Target, a NUDIX domain-containing protein from an Acidimicrobiaceae bacterium: MVAKPLIIAVGAVVAQDSKLLLVQRGKEPGAGTWAPPGGKVEPGETLEQAVARELFEETGLVGLPTSPAGWVEVESSSARYLIIDYFVNLDAASSPFTSVIAGDDASDAHWFELSSVSALPLADGVAEFFERIGLISPTK
Starting binder, a 94-residue minibinder: SYNIPKNKKAKVGNIDKPENVIPLMEAIAEAFDIVNEDADDDIRALLGMGYEIESKYDEALSKLKDEKKKEELKKAFKKLKKEVEKREKLLKSR

This is the structural model for those sequences.
Amino acid sequence: MVAKPLIIAVGAVVAQDSKLLLVQRGKEPGAGTWAPPGGKVEPGETLEQAVARELFEETGLVGLPTSPAGWVEVESSSARYLIIDYFVNLDAASSPFTSVIAGDDASDAHWFELSSVSALPLADGVAEFFERIGLISPTK
Amino acid sequence: SYNIPKNKKAKVGNIDKPENVIPLMEAIAEAFDIVNEDADDDIRALLGMGYEIESKYDEALSKLKDEKKKEELKKAFKKLKKEVEKREKLLKSR
């Protein structure tokens, strides 16, 4: 018997001036939905290095993680996921609200008002994560 | 960006709340039980998660009010520490 692979990942919660940075998935499944920048930890990286790398690859912004925001543990039919998301402070040179560059498998990167995030088409599991860490209010 | 499958049993929490340190320590320790021992990069990533949550132990212990929760935290920390030390030794031996 072969155990499911364990996927170890990080994400970036970048919140400034009442806005949240999200990236839009460009590929199926979930094309057109929004999620935090993030992805798998790569060989040789610390978690913090992975957060900074994924943020840059997906948005062009430079930032440093400050503290864990929360975590997600999920299991699918194909894999188990353990994800730690960090709050991130952007480098001062990287903080223009209109100046993001989508990269990798994302089709767009955008700053959204925190009050508007719950109305976005969020990727599967992202709304629950944001609700559970207190970033947005639960829906009924 | 990552794609989290829909899951009604997801464990999620705000790590600033001391009671949430317990289930994260337990989740990381369980991940060590299932990780492929030959997957050095995955072990290193889990060690990083272990170090991160271990650093929250003293503050979480001091903030918890319930003696049962304090004992749960101590137990979870001891188990996590054991798993971390085991994998540190494993990697060093390679």
């Amino acid at each position: 018997m072969v155990a499911k692979p364990l996927i170890i990942a990080v994400g970036a919660v970048v919140a400034q001036d009442s806005k949240l940075l999200l990236v839009q998935r460009g590929k199926e499944p979930g094309a057109g939905t929004w999620a935090p920048p993030g992805g798998k930890v790569e060989p040789g990286e610390t978690l913090e290095q992975a957060v900074a790398r994924e943020l840059f690859e997906e948005t062009g912004l430079v930032g440093l993680p400050t503290s864990p925001a929360g975590w997600v543990e999920v299991e699918s039919s194909s894999a188990r996921y353990l994800i730690i998301d960090y709050f991130v402070n952007l480098d001062a040179a990287s903080s223009p609200f209109t100046s993001v560059i989508a990269g990798d498998d994302a089709s767009d990167a955008h700053w959204f008002e925190l009050s508007s995030v719950s109305a976005l088409p969020l990727a599967d599991g992202v709304a629950e994560f944001f609700e559970r860490i207190g970033l947005i209010s639960p829906t009924k | 960006s990552y794609n989290i499958p829909k899951n009604k049993k997801a464990k999620v929490g705000n790590i600033d709340k001391p009671e949430n340190v317990i289930p994260l320590m337990e989740a990381i320790a369980e991940a060590f039980d299932i990780v492929n021992e030959d997957a050095d990069d995955d072990i290193r990533a889990l060690l990083g998660m272990g170090y991160e949550i271990e650093s929250k132990y003293d503050e979480a212990l001091s903030k918890l009010k319930d003696e049962k929760k304090k004992e749960e935290l101590k137990k979870a920390f001891k188990k996590l520490k054991k798993e971390v030390e085991k994998r540190e030794k494993l990697l060093k031996s390679r």

Nudix proteins typically hydrolyse nucleoside diphosphate derivatives. The site on the target centres on two stretches of strand, P68 to V74 and R80 to Y86, joined by L6, I8 and A9 from another strand. Helix residues L47, E48, E128, F129, R132 and I133 border it, with loop residues V41, P43, D124 and G125. It is largely greasy, with W71 prominent and charges at E73, R80 and R132.

The starting binder meets this surface with four segments. Its N-terminal loop reaches G38, I83 and V74 of the target. A short strand, K11 to N14, pairs backbone to backbone with the target's E73 and W71. Helix 1 lies over W71, L6 and R80, and helix 2 covers I8, V41, L47 and I83. Structures and outcomes alike are computed predictions, untested by any experiment. Each mutant is compared with the parent sequence, the best design so far, and replaces it only if it is expected to bind more strongly.

The first mutant carries Y2E and I34T. It is expected to be a much weaker binder, so the parent sequence stands. In the parent, Y2 in the N-terminal loop packs against the target's G38, G39 and I83 and hydrogen-bonds to D85, while I34 in helix 1 packs on L6 and R80. The model finds no reliable placement for the mutant, so its new contacts cannot be read. A likely factor is charge, since Y2E puts an acid where the parent has a neighbour in the target's acidic D85.

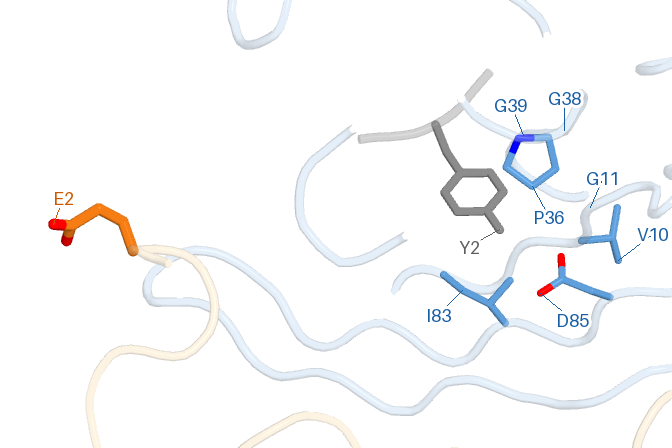
Close-up of Y2E laid onto the parent pose, with the old side chain in gray, the new one in orange and target residues including G38, G39, I83 and D85 in blue. Dashes in these pictures mark polar contacts in a single prediction; only those that persist from model to model count as bonds in the text.

The next mutant combines V35T and D41H. Predicted binding is again much weaker, and neither mutation is kept. V35, in the loop after helix 1, packs on the target's L6, and D41, at the start of helix 2, packs on P43. The mutant's placement is too uncertain to show what replaces these contacts. Threonine is more polar than valine and probably suits L6 less well, but the pair does not show which mutation does the harm.

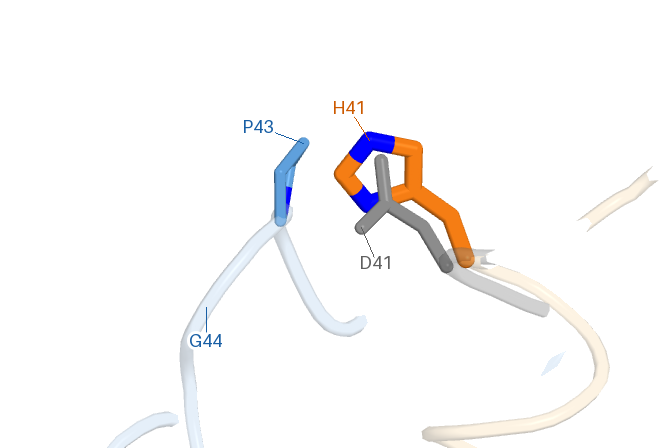
Close-up of D41H laid onto the parent pose, near P43 and G44 of the target.

A10G and P23A come together in the next mutant. This one, too, is expected to be a much weaker binder, and the parent sequence is unchanged. A10, in the loop before the binder's strand, lies lightly against the target's E73, V74 and E128; G10 keeps only a slight touch on E73. In helix 1, A23 still packs on W71 as P23 does. The binder shifts on the target, and contacts from D42 to I8 and from M49 to I83 disappear. Glycine's lack of a side chain may contribute by leaving less to hold V74.

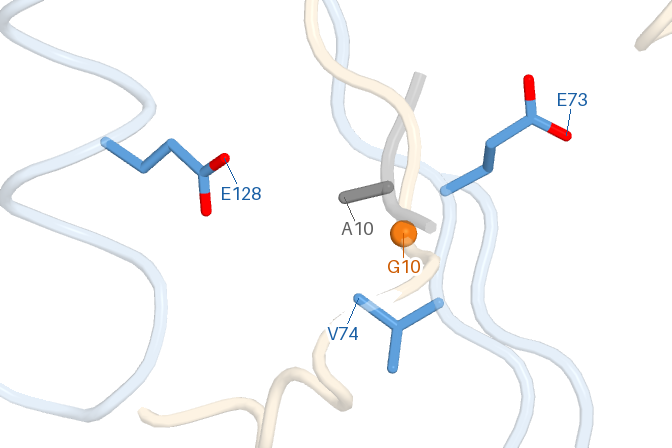
Close-up of A10G, with E73, V74 and E128 of the target.

The following mutant pairs L24I with M49Q. It is predicted to bind far more weakly, leaving the parent sequence in place. L24 in helix 1 packs on the target's W71, and M49 in helix 2 sits among I8, L47, L82, I83 and I84. No dependable pose emerges for the mutant. The more suspect change is M49Q, because it places a polar amide among five greasy residues, although L24I is not tested separately.

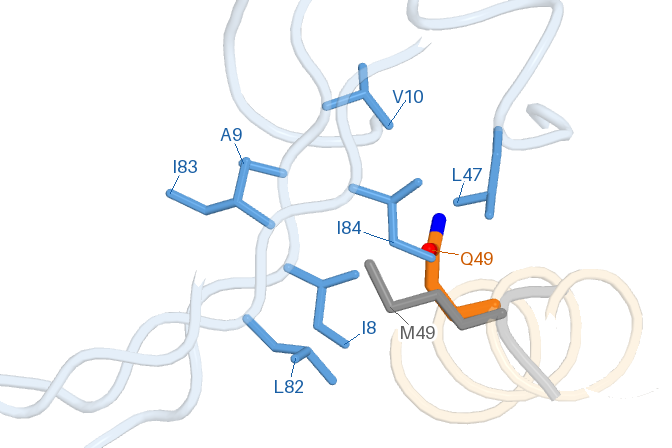
Close-up of M49Q laid onto the parent pose, among I8, L47, L82, I83 and I84 of the target.

P5L and A31G form the next mutant, which is expected to be a much weaker binder than the parent sequence and is set aside. P5 in the N-terminal loop packs on the target's S76 and Y81, whereas L5 only grazes D124. A31 in helix 1 packs on L6, and G31 keeps just a light touch there. Hydrogen bonds from S1 to G38 and E58 are lost as well. Losing the methyl group of A31 plausibly weakens the contact with L6, but the contacts cannot apportion the damage between the two mutations.

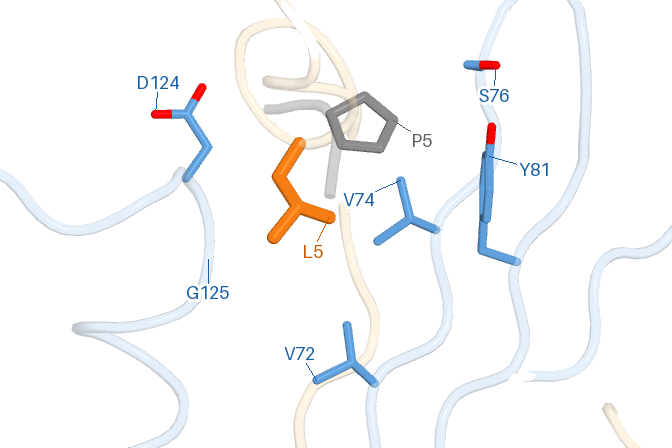
Close-up of P5L, with S76, Y81 and D124 of the target.

The next mutant carries I15E and N20D. It is expected to be a stronger binder, and both mutations enter the parent sequence. I15, in the loop after the binder's strand, packs on the target's P68; E15 rests only lightly on P68, A69, G70, W71 and I84. At the start of helix 1, N20 packs on W71, while D20 forms a salt bridge with R132. The likeliest gain is this pairing of opposite charges, though the two mutations are never separated. Elsewhere, N3 gains P29, I4 gains D124 and K17 gains R132, while N7 loses V74 and E52 loses Y86.

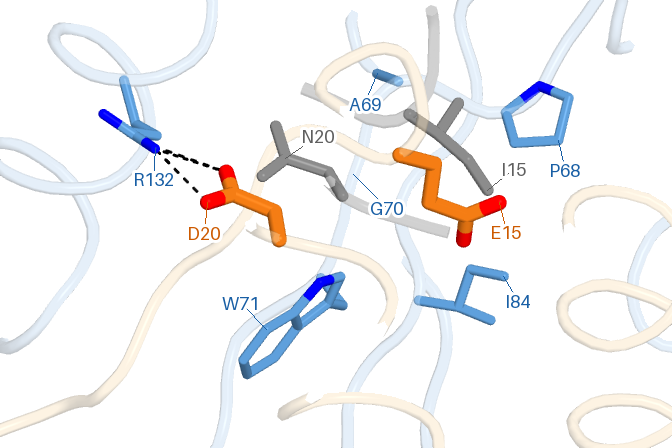
Close-up of I15E and N20D, with P68, A69, G70, W71, I84 and R132 of the target.

V12Q is joined by L24F in the next mutant. The pair is expected to make a much weaker binder, and the parent sequence keeps V12 and L24. V12 in the binder's strand packs on the target's V72, E128, F129 and R132, and L24 packs on W71. The mutant has no trustworthy pose to compare. Glutamine is a polar replacement beside V72 and F129, which may explain part of the loss; the effect of L24F remains unresolved.

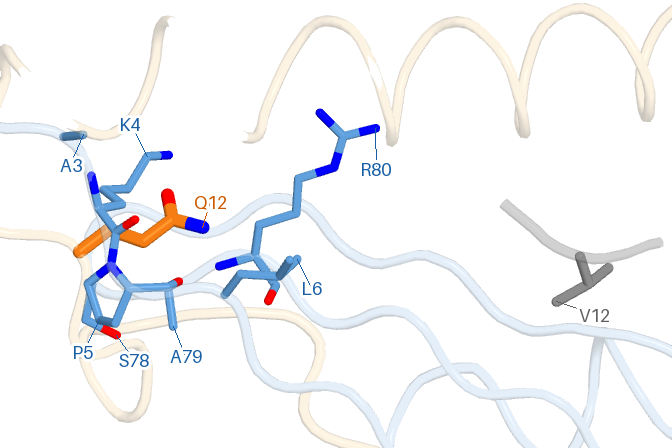
Close-up of V12Q laid onto the parent pose, with target residues including L6, S78 and R80.

In the next mutant, I4Y accompanies D41H, a mutation already seen beside V35T. This time the mutant is expected to be a stronger binder, and both mutations are carried forward. I4 in the N-terminal loop packs on the target's V74, I83 and D124, but Y4 has no lasting contact. H41 packs on P43, just as D41 does. The direct contacts therefore do not explain the gain. What does appear is at E15, which now packs on G70 and pairs through its backbone with A69, while N3 loses P29.

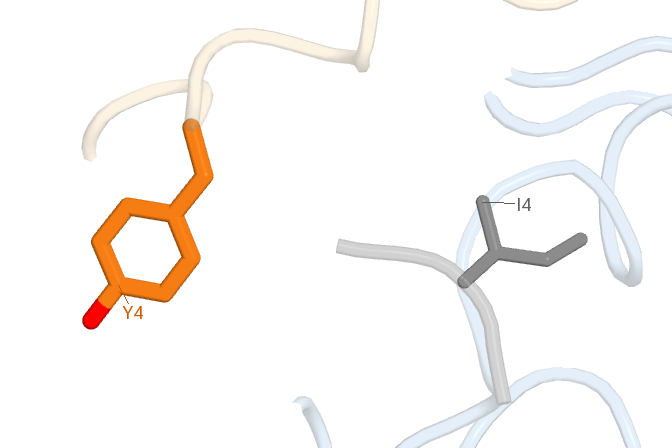
Close-up of I4Y, with no target residue near enough to be drawn.

D20N and V35A make up the next mutant. Its predicted binding is much weaker, so D20 and V35 remain. D20 holds the target's R132 through a salt bridge and hydrogen-bonds to W71 through its backbone; V35 packs on L6. The model cannot place the mutant reliably. Asparagine has no charge with which to keep the salt bridge, a probable cost, although V35A changes at the same time.

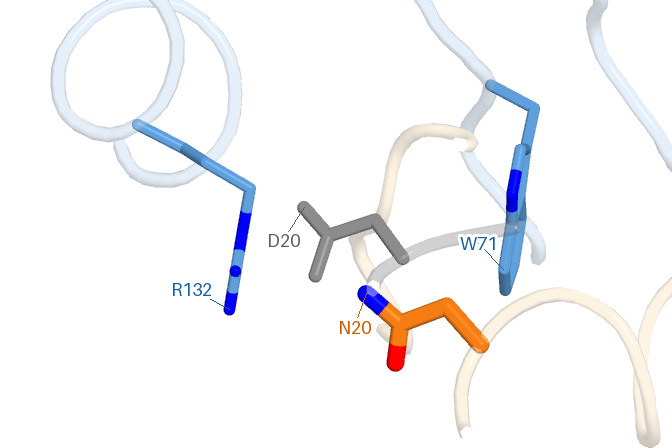
Close-up of D20N, with W71 and R132 of the target.

K11Y and I34W are tried together next. They yield what is expected to be a much weaker binder, and the parent sequence does not change. K11 in the binder's strand packs on the target's W71 and pairs through its backbone with E73, and I34 packs on L6 and R80. Without a reliable pose, the fate of these contacts is unknown. Tryptophan is much bulkier than isoleucine and may not fit beside L6 and R80, but K11Y could be equally responsible.

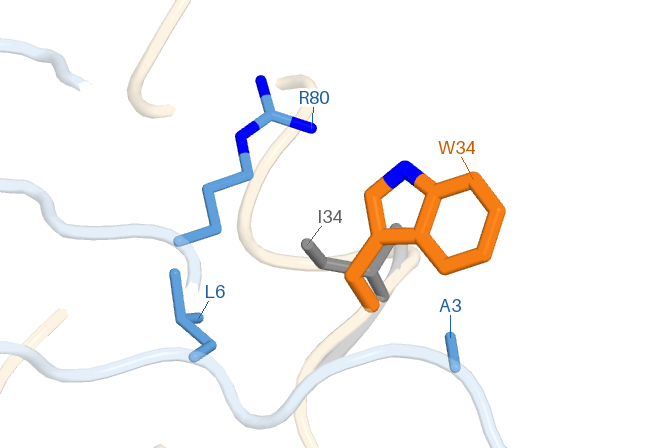
Close-up of I34W laid onto the parent pose, near A3, L6 and R80 of the target.

The next mutant brings in E19V and A27R. Much weaker binding is expected, and neither mutation is adopted. E19, at the start of helix 1, forms a salt bridge with the target's R132, and A27, farther along the helix, lies lightly against E73 and L82. The mutant's position on the target is unresolved. Valine cannot replace the charge of E19, which offers one plausible reason, with the bulk of R27 as an untested alternative.

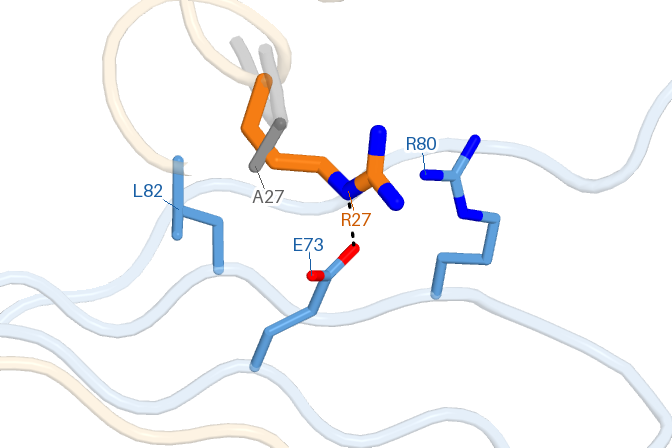
Close-up of A27R, with E73, R80 and L82 of the target.

E19 changes again in the next mutant, to tyrosine, alongside N7I. The mutant is expected to be a much weaker binder, and the parent sequence is retained. N7 in the N-terminal loop packs on the target's D124, and E19 bridges to R132; I7 and Y19 hold no steady contact. The whole binder takes a different pose. As with valine, tyrosine lacks the negative charge that pairs with R132, though N7I may also contribute.

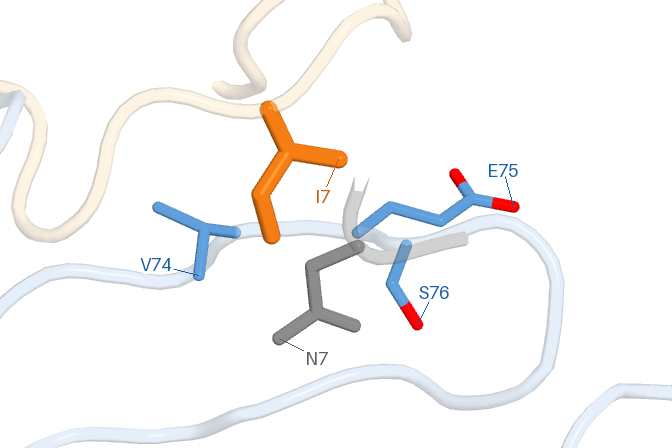
Close-up of N7I, with V74, E75 and S76 of the target.

K9N and V35A are combined in the next mutant. It is expected to be a weaker binder, by a plain rather than a large margin, and the parent sequence stays. K9 in the N-terminal loop lies lightly against the target's E73, V74 and E75, and N9 touches only E73. A35 loses V35's hold on L6, perhaps because alanine offers less greasy surface. Y4 gains A127 and N7 gains a backbone hydrogen bond to E128, but E15 loses A69 and G70, and D20 loses its backbone bond to W71.

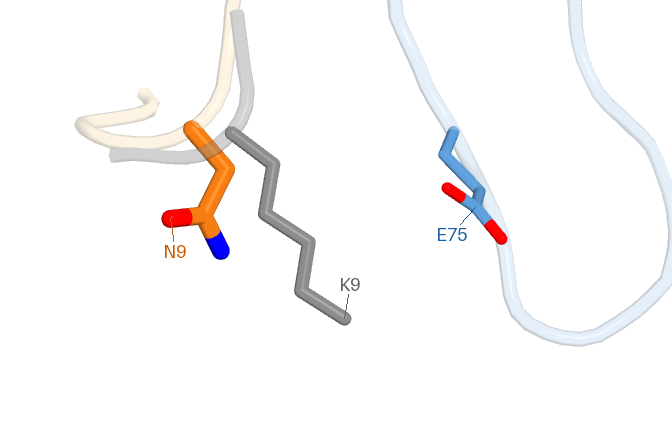
Close-up of K9N, with E75 of the target.

Next come N14M and M49E in one mutant. Binding is predicted to be much weaker, and both positions keep their parent residues. N14 in the binder's strand packs on the target's R132 and I133, and M49 packs on I8, L47, L82 and I84. The model gives no settled pose. Glutamate would set a charge among those greasy residues, an even less welcome change than M49Q in principle, but N14M is not ruled out as a cause.

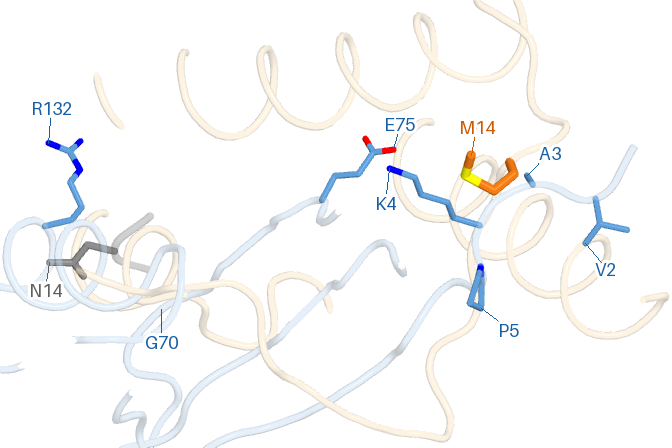
Close-up of N14M laid onto the parent pose, with target residues including G70, E75 and R132.

A10Y and G13D appear together in the next mutant, which is expected to be a much weaker binder and leaves the parent sequence as it is. A10 lies lightly against the target's E73, V74 and G125, and G13 pairs backbone to backbone with W71. In the mutant neither residue keeps a steady contact, and the binder settles in a different pose. Both replacements add bulk where the parent residues are small, which may disturb the close approach of the strand.

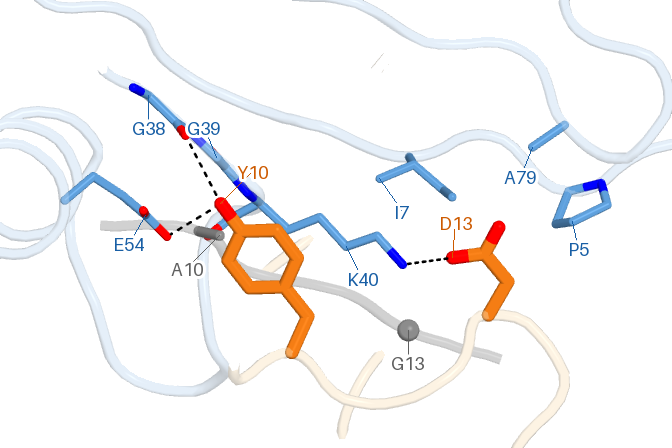
Close-up of A10Y and G13D, with target residues including I7, G38, G39 and E54.

The next mutant contains K6V and E15M. It is expected to be a stronger binder, and it becomes the parent sequence. Residue 6, in the N-terminal loop, has no steady contact before or after the change. E15 packs on the target's P68 and G70 and pairs through its backbone with A69; M15 keeps all of this and adds W71. A greasy side chain probably suits W71 better than a charged one, though K6V is not isolated. In helix 2, M49 regains I83 and E52 regains its hydrogen bond to Y86.

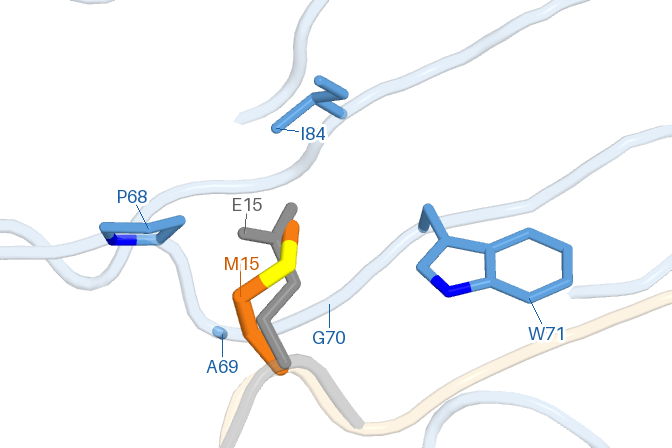
Close-up of E15M, with P68, A69, G70, W71 and I84 of the target.

This is the best design of the series, expected to be a much stronger binder than the starting one. It carries I4Y, K6V, I15M, N20D and D41H.

Final binder: SYNYPVNKKAKVGNMDKPEDVIPLMEAIAEAFDIVNEDADHDIRALLGMGYEIESKYDEALSKLKDEKKKEELKKAFKKLKKEVEKREKLLKSR

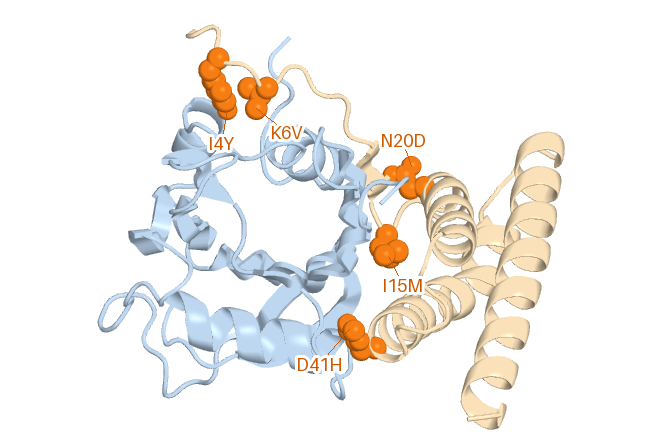
The whole final complex, with the target in pale blue, the binder in pale orange and the side chains that differ from the start as orange spheres.

The predictions favor a binder that lays a short strand along W71 and E73 of the target and covers the greasy surface on either side. In that strand, V12 faces V72 and F129 and seems to need a greasy side chain, while G13, which pairs with W71, is best kept small. A10 just before it fares badly as either glycine or tyrosine, each time beside another mutation. Position 15 is less simple: glutamate and then methionine each arrive in a stronger mutant, and methionine makes the fuller contact with W71.

At the start of helix 1, acids at 19 and 20 suit the target's R132, and every mutant that removes either charge is expected to be weaker. Farther along, L24 packs on W71, and neither isoleucine nor phenylalanine appears in a successful mutant. In helix 2, M49 should stay greasy to match I8, L47, L82, I83 and I84; mutants with glutamine or glutamate there both fail. V35 is also better left alone, although its contact with L6 is absent from the final interface.

The N-terminal loop gives less certain guidance, because I4Y and K6V enter stronger mutants without making steady contacts of their own. D41H likewise fails in one pairing and succeeds in another. Since every mutant carries two mutations, these preferences are best read as leads. The safest course is to keep the strand pairing, the acids facing R132 and the greasy cover, and to avoid polar groups against the greasy patch or added bulk along the strand.